The starting design was a nanobody modelled against a DNA-binding helix-turn-helix protein.

Target sequence: MNEMIDRTSIGMKLSKLRGGKDRNKVAVDLGISVSTLGMYEQGRRIPRDEIKIKIADYYGVSVSELFYTN

Starting design: QVQLVESGGGSVQAGGSLRLSCAASGVTSSIRRMGWFRQAPGKQREFVAAINTRSGNTYYADSVKGRFTITRDNAKNTMYLQMDSLKPEDTAVYYCNANVLSSDFTLIDYWGQGTQVTVSS

Predicted complex (target, then binder):
Amino acid sequence: MNEMIDRTSIGMKLSKLRGGKDRNKVAVDLGISVSTLGMYEQGRRIPRDEIKIKIADYYGVSVSELFYTN
Amino acid sequence: QVQLVESGGGSVQAGGSLRLSCAASGVTSSIRRMGWFRQAPGKQREFVAAINTRSGNTYYADSVKGRFTITRDNAKNTMYLQMDSLKPEDTAVYYCNANVLSSDFTLIDYWGQGTQVTVSS
């Protein structure tokens, strides 16, 4: 499937959604470490499904829009 | 465009309650998230509470958990912040916030003009 080749696209979307907001504060709100959030935003790691749901809900987007749509 | 108008601010003694309202108008179907921020004199604006407009899930700053409750009436495009057990440190200008997702996948912030909350001991 195409999920693994989209890590850079997902990372870019996450960075745009966070924008100028402090990464530390967003990581606390999401219940993950700052370094883990950084890895997602850099495209170095894809979140597990539970975390995908939390991230999408936090930003007010759907899991599909964020993780499964180019 | 989205316009936000806060109401319900005022003065109250410590231990009291207030309910803030934020009425949204304009292209309100585009709003993905609504929330409240506050700013005391000389301090940075800080997050208070937020609600996802689709799921209804809520988020709170640690300093207000258990005392403040955010709700939304979808039919009226109005968000509320019930503030109970108020403390002098809750004194601030409270701002309504709404987030709209742009076509380039950026969250755009809309802000109200703010409403003063003063809690005296």

Residues are numbered sequentially along each chain, not by an antibody scheme. The binder's CDR2 gathered around target D57 and Y58, while CDR1 reached target Y58, G60 and E65. CDR3 lay on a largely nonpolar patch around target L17, Y59, V61 and L66. All structures and outcomes here were computed, and no binding was measured.

Step 1 changed R to G at position 32 in CDR1. The arginine had packed on target G60, hydrogen-bonded to its backbone and formed a salt bridge with target E65. The predicted effect was positive, and the variant became the working design. G32 only grazed G60, while binder T106 gained packing on target K16 and binder F105 lost it on target V61. These contacts did not explain the gain, though glycine may have relieved crowding or backbone strain.

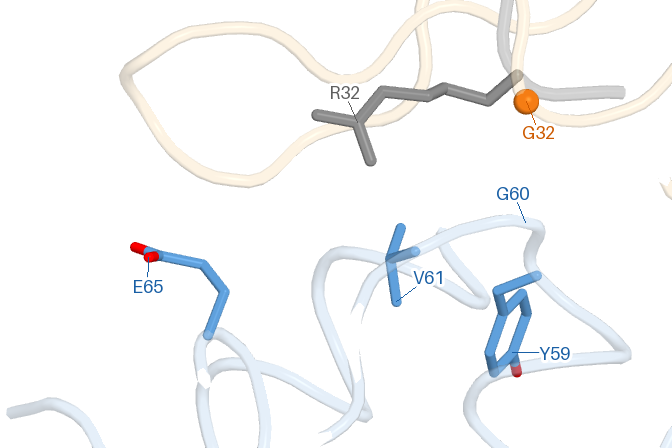
R to G at position 32 near target G60 and E65, with the old side chain gray, the new residue orange and the target blue. In every panel, a dashed line is a polar contact in that particular model; a bond that most other predictions lack is treated as absent in the text.

Step 2 changed L to D at position 107 in CDR3, where leucine packed on target L17 and Y59. The calculation strongly disfavored it. No reliable pose emerged, probably because burying a charge against nonpolar side chains is costly.

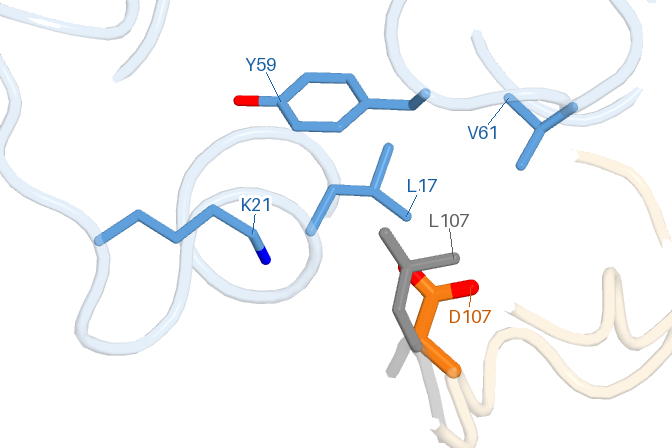
L to D at position 107, overlaid on the earlier pose, with target L17 and Y59.

Step 3 changed Y to F at position 59 in the binder's CDR2. The tyrosine hydrogen-bonded to target D57 and packed on target Y58. The predicted effect was negative. F59 packed on both residues, but apparently offered too little extra surface to make up for the lost hydroxyl.

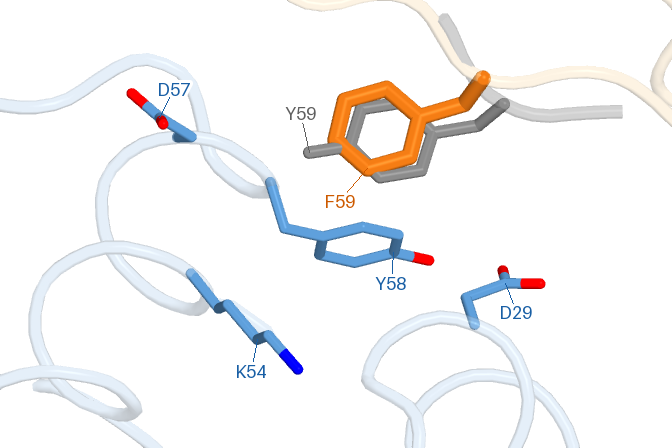
Y to F at binder position 59, with target D57 and Y58.

Step 4 changed R to Y at position 33 in CDR1, replacing an arginine that packed on target Y58 and hydrogen-bonded to its backbone. The predicted effect was strongly negative, and the binder could not be placed with confidence. A rigid ring presumably could not reproduce arginine's flexible reach to the backbone.

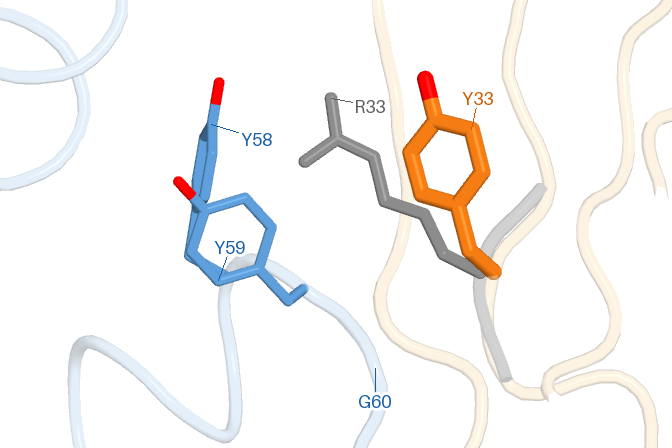
R to Y at position 33, overlaid on the earlier pose, with target Y58, Y59 and G60.

Step 5 changed D to E at position 104 in CDR3, which had a backbone hydrogen bond to target K16. The predicted effect was neutral, and D104 was kept. E104 made only marginal contact with K16, suggesting that the bond contributed little.

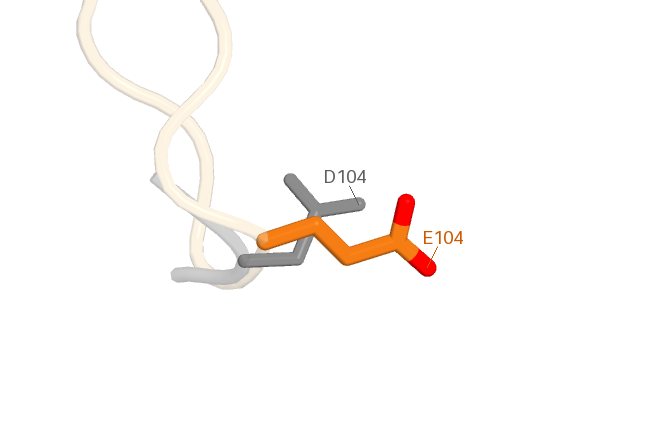
D to E at position 104, with no target residue close enough to be drawn.

Step 6 changed F to L at position 105 in CDR3. The ring packed on target K13, L17, E65 and L66. This change was heavily disfavored by the calculation and left the pose uncertain. Leucine is also hydrophobic, but was probably too small to fill the site.

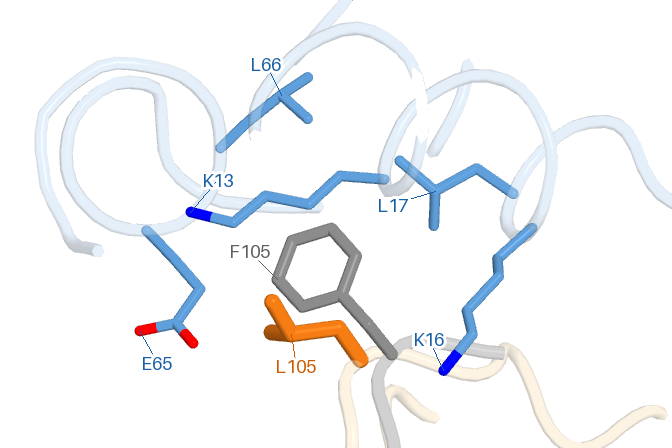
F to L at position 105, with target K13, L17, E65 and L66.

Step 7 changed L to V at position 107, shortening the side chain that rested on target L17 and Y59. The predicted effect was large and negative, with no dependable pose. Valine branches close to the backbone and may have lacked the necessary reach.

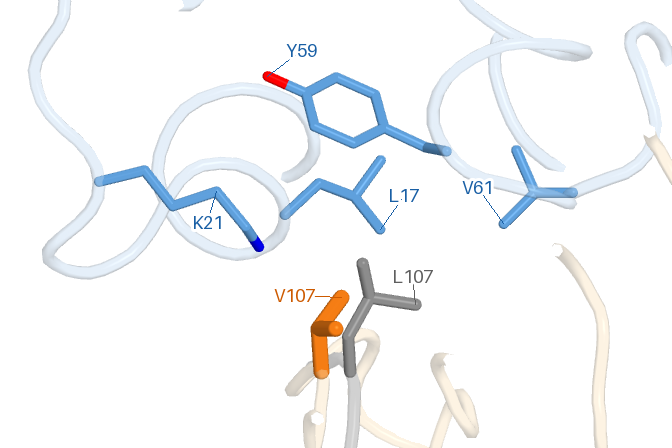
L to V at position 107, with target L17 and Y59.

Step 8 changed N to R at position 52 in CDR2. The asparagine packed on target D57 and hydrogen-bonded to both its side chain and its backbone. The calculation strongly disfavored the change and settled on no convincing complex. Although opposite in charge to D57, arginine was probably too long for this close fit.

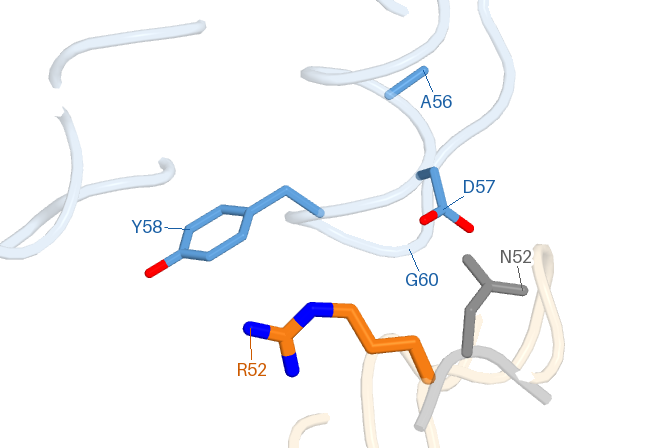
N to R at position 52, with target A56, D57 and Y58.

Step 9 changed F to K at position 105, where the ring lay between target K13, L17, E65 and L66. The predicted effect was sharply negative, and no trustworthy pose resulted. Any attraction to E65 seemingly could not replace broad ring packing.

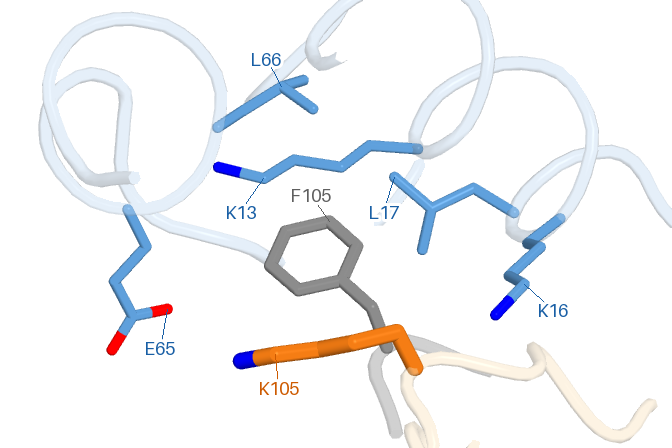
F to K at position 105, with target K13, L17, E65 and L66.

Step 10 changed L to R at position 107, the contact with target L17 and Y59. It was disfavored by a wide margin in the calculation. The binder's placement became uncertain, consistent with a nonpolar site that suited neither charge.

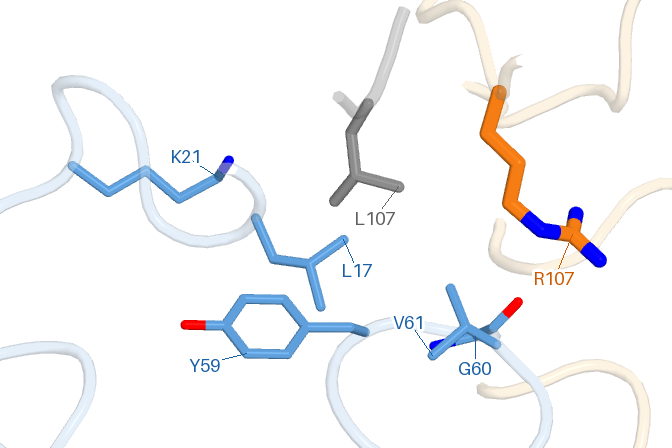
L to R at position 107, overlaid on the earlier pose, with target L17, K21 and Y59.

Step 11 changed N to R at position 57 in the binder's CDR2, where asparagine packed on and hydrogen-bonded to target D57. The predicted effect was strongly negative. R57 formed a salt bridge with D57 and packed on it and on target I53. These plausible contacts did not account for the loss, although the longer side chain may have disturbed the fit of CDR2.

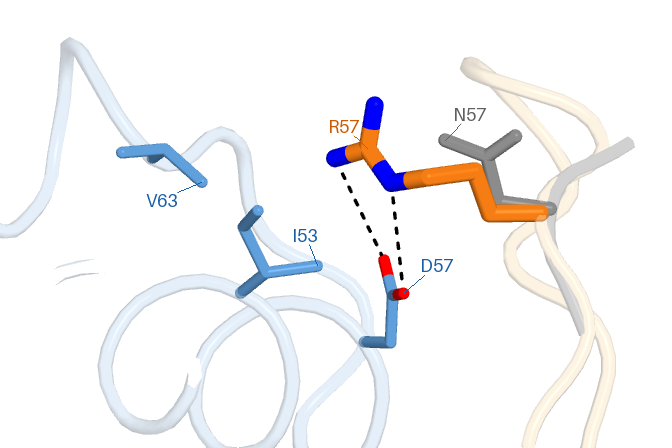
N to R at binder position 57, with the old binder overlaid on the new pose beside target I53 and D57.

Step 12 changed N to Y at position 52, replacing the amide that bonded to the side chain and backbone of target D57. The calculation heavily disfavored it and gave no reliable pose. As with arginine, excess size was the likely cause.

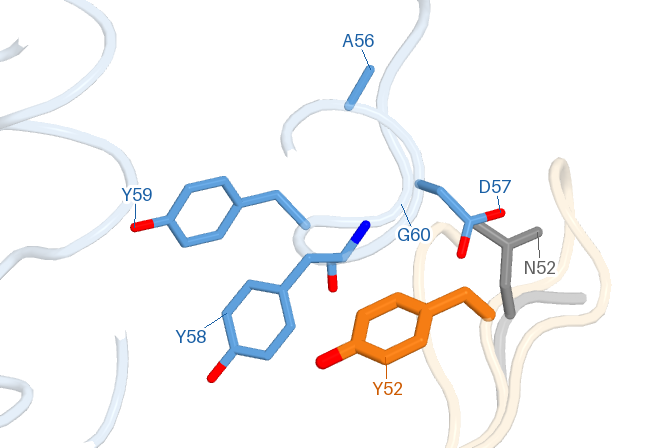
N to Y at position 52, overlaid on the earlier pose, with target A56, D57 and Y58.

Step 13 changed F to N at position 105, exchanging the ring on target K13, L17, E65 and L66 for an amide. A large negative effect was predicted, and the pose was unresolved. A small polar group presumably left the nonpolar surface poorly covered.

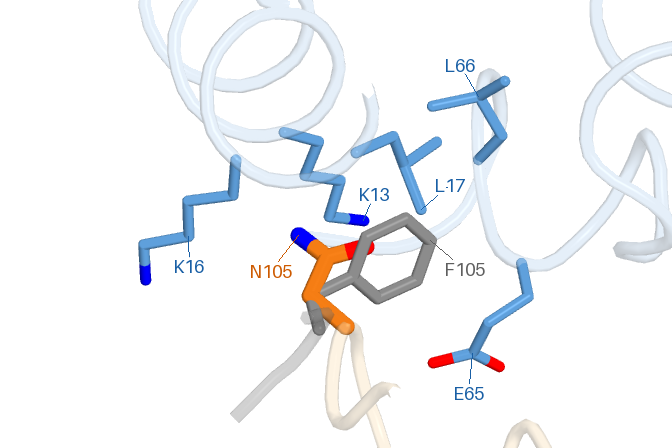
F to N at position 105, overlaid on the earlier pose, with target K13, L17, E65 and L66.

Step 14 changed Y to W at binder position 59, where tyrosine hydrogen-bonded to target D57 and packed on target Y58. The calculation favored this change, and it joined G32 in the working design. W59 packed on target D29, D57 and Y58, while binder N52 stopped packing on D57. The larger ring probably compensated for the lost hydrogen bond in a way phenylalanine could not.

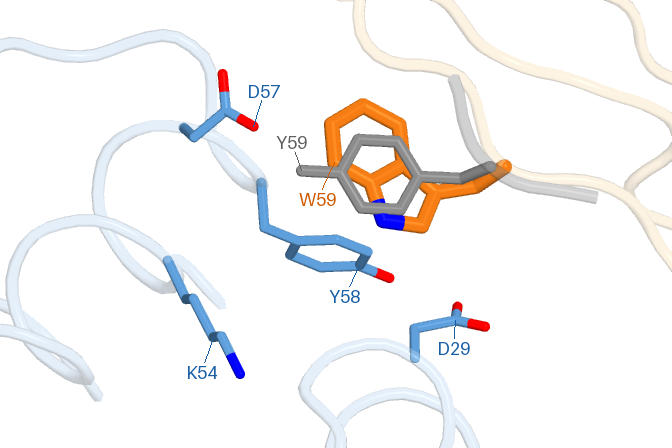
Y to W at binder position 59, with target D29, D57 and Y58.

Step 15 changed S to H at position 55 in CDR2, where serine hydrogen-bonded to target D57. The predicted effect was strongly negative, with no credible placement of the binder. Histidine may have been too bulky for the cluster around D57.

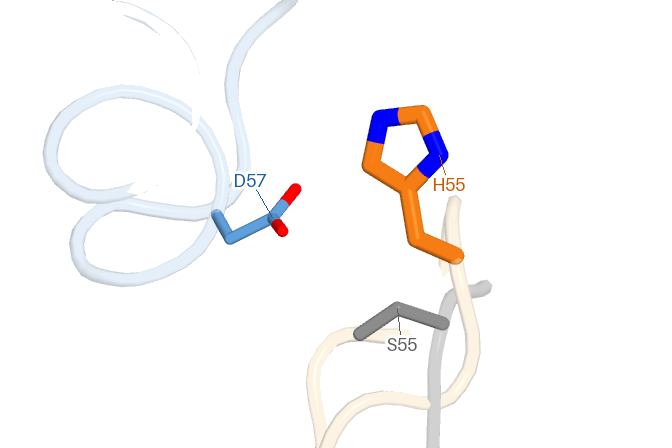
S to H at position 55, with target D57.

Step 16 changed F to W at position 105, enlarging the ring that packed on target K13, L17, E65 and L66. The predicted effect was positive, and the change was carried forward. W105 kept those contacts, added packing on target K16 and V61, and formed a backbone-to-backbone hydrogen bond with L17. Binder D104 lost its bond to K16. The indole probably filled the site better, covering both nonpolar residues and the aliphatic stems of charged ones.

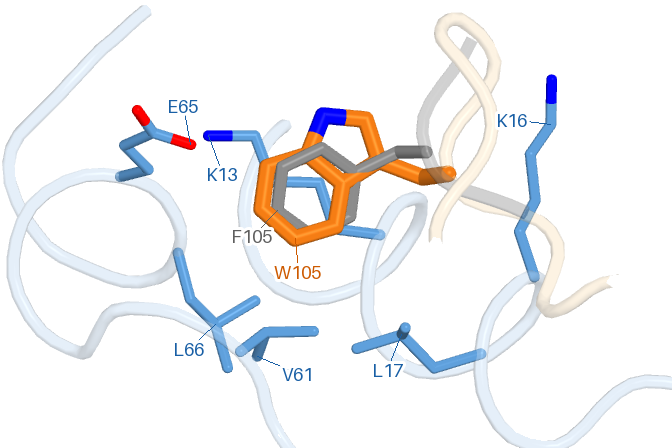
F to W at position 105, with target K13, K16, L17, V61, E65 and L66.

Step 17 changed L to Y at position 107, where leucine still packed on target L17 and Y59. The change was strongly disfavored by the calculation, and no secure pose was found. Tyrosine was probably too large, suggesting that this site selected for shape as well as hydrophobicity.

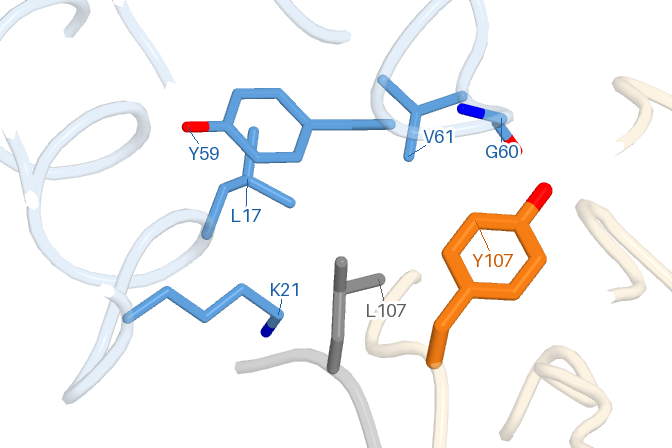
L to Y at position 107, overlaid on the earlier pose, with target L17, K21 and Y59.

The best design was that of step 16, carrying G32, W59 and W105. The calculation favored it greatly over the start, and its interface was predicted with confidence. In this model binder W59 packed on target D57 and Y58 but no longer on D29.

Final design: QVQLVESGGGSVQAGGSLRLSCAASGVTSSIGRMGWFRQAPGKQREFVAAINTRSGNTWYADSVKGRFTITRDNAKNTMYLQMDSLKPEDTAVYYCNANVLSSDWTLIDYWGQGTQVTVSS

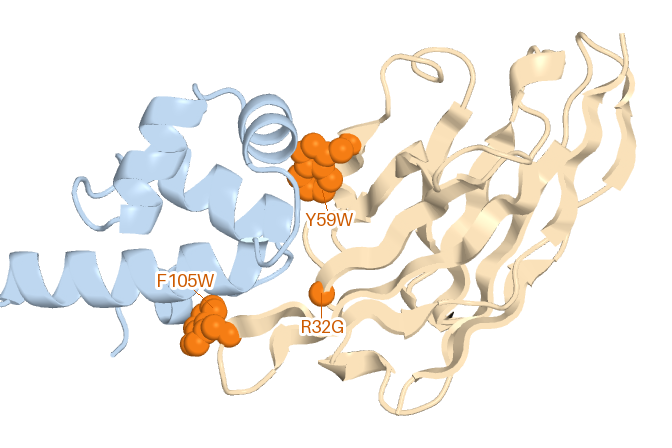
The final complex, with the target pale blue, the binder pale orange and the changed side chains as orange spheres.

Overall, the predictions favored a binder that held two sites. On the nonpolar patch, they favored a large aromatic at binder position 105, best of all tryptophan, and leucine at 107 against target L17 and Y59. Binder L101 and T106 added packing but were not varied. Smaller, polar or charged replacements were disfavored at 105, as were shorter, bulkier or charged ones at 107.

Around target D57 and Y58, the predictions favored compact hydrogen-bonding residues at binder positions 52, 55 and 57 (N, S and N), tryptophan at 59, and arginine at 33 to reach the backbone of Y58. Glycine was preferred to arginine at 32 despite the lost salt bridge, and either acidic residue served at 104. Bulky side chains at 52, 55 and 57 were best avoided, even when their charge complemented target D57.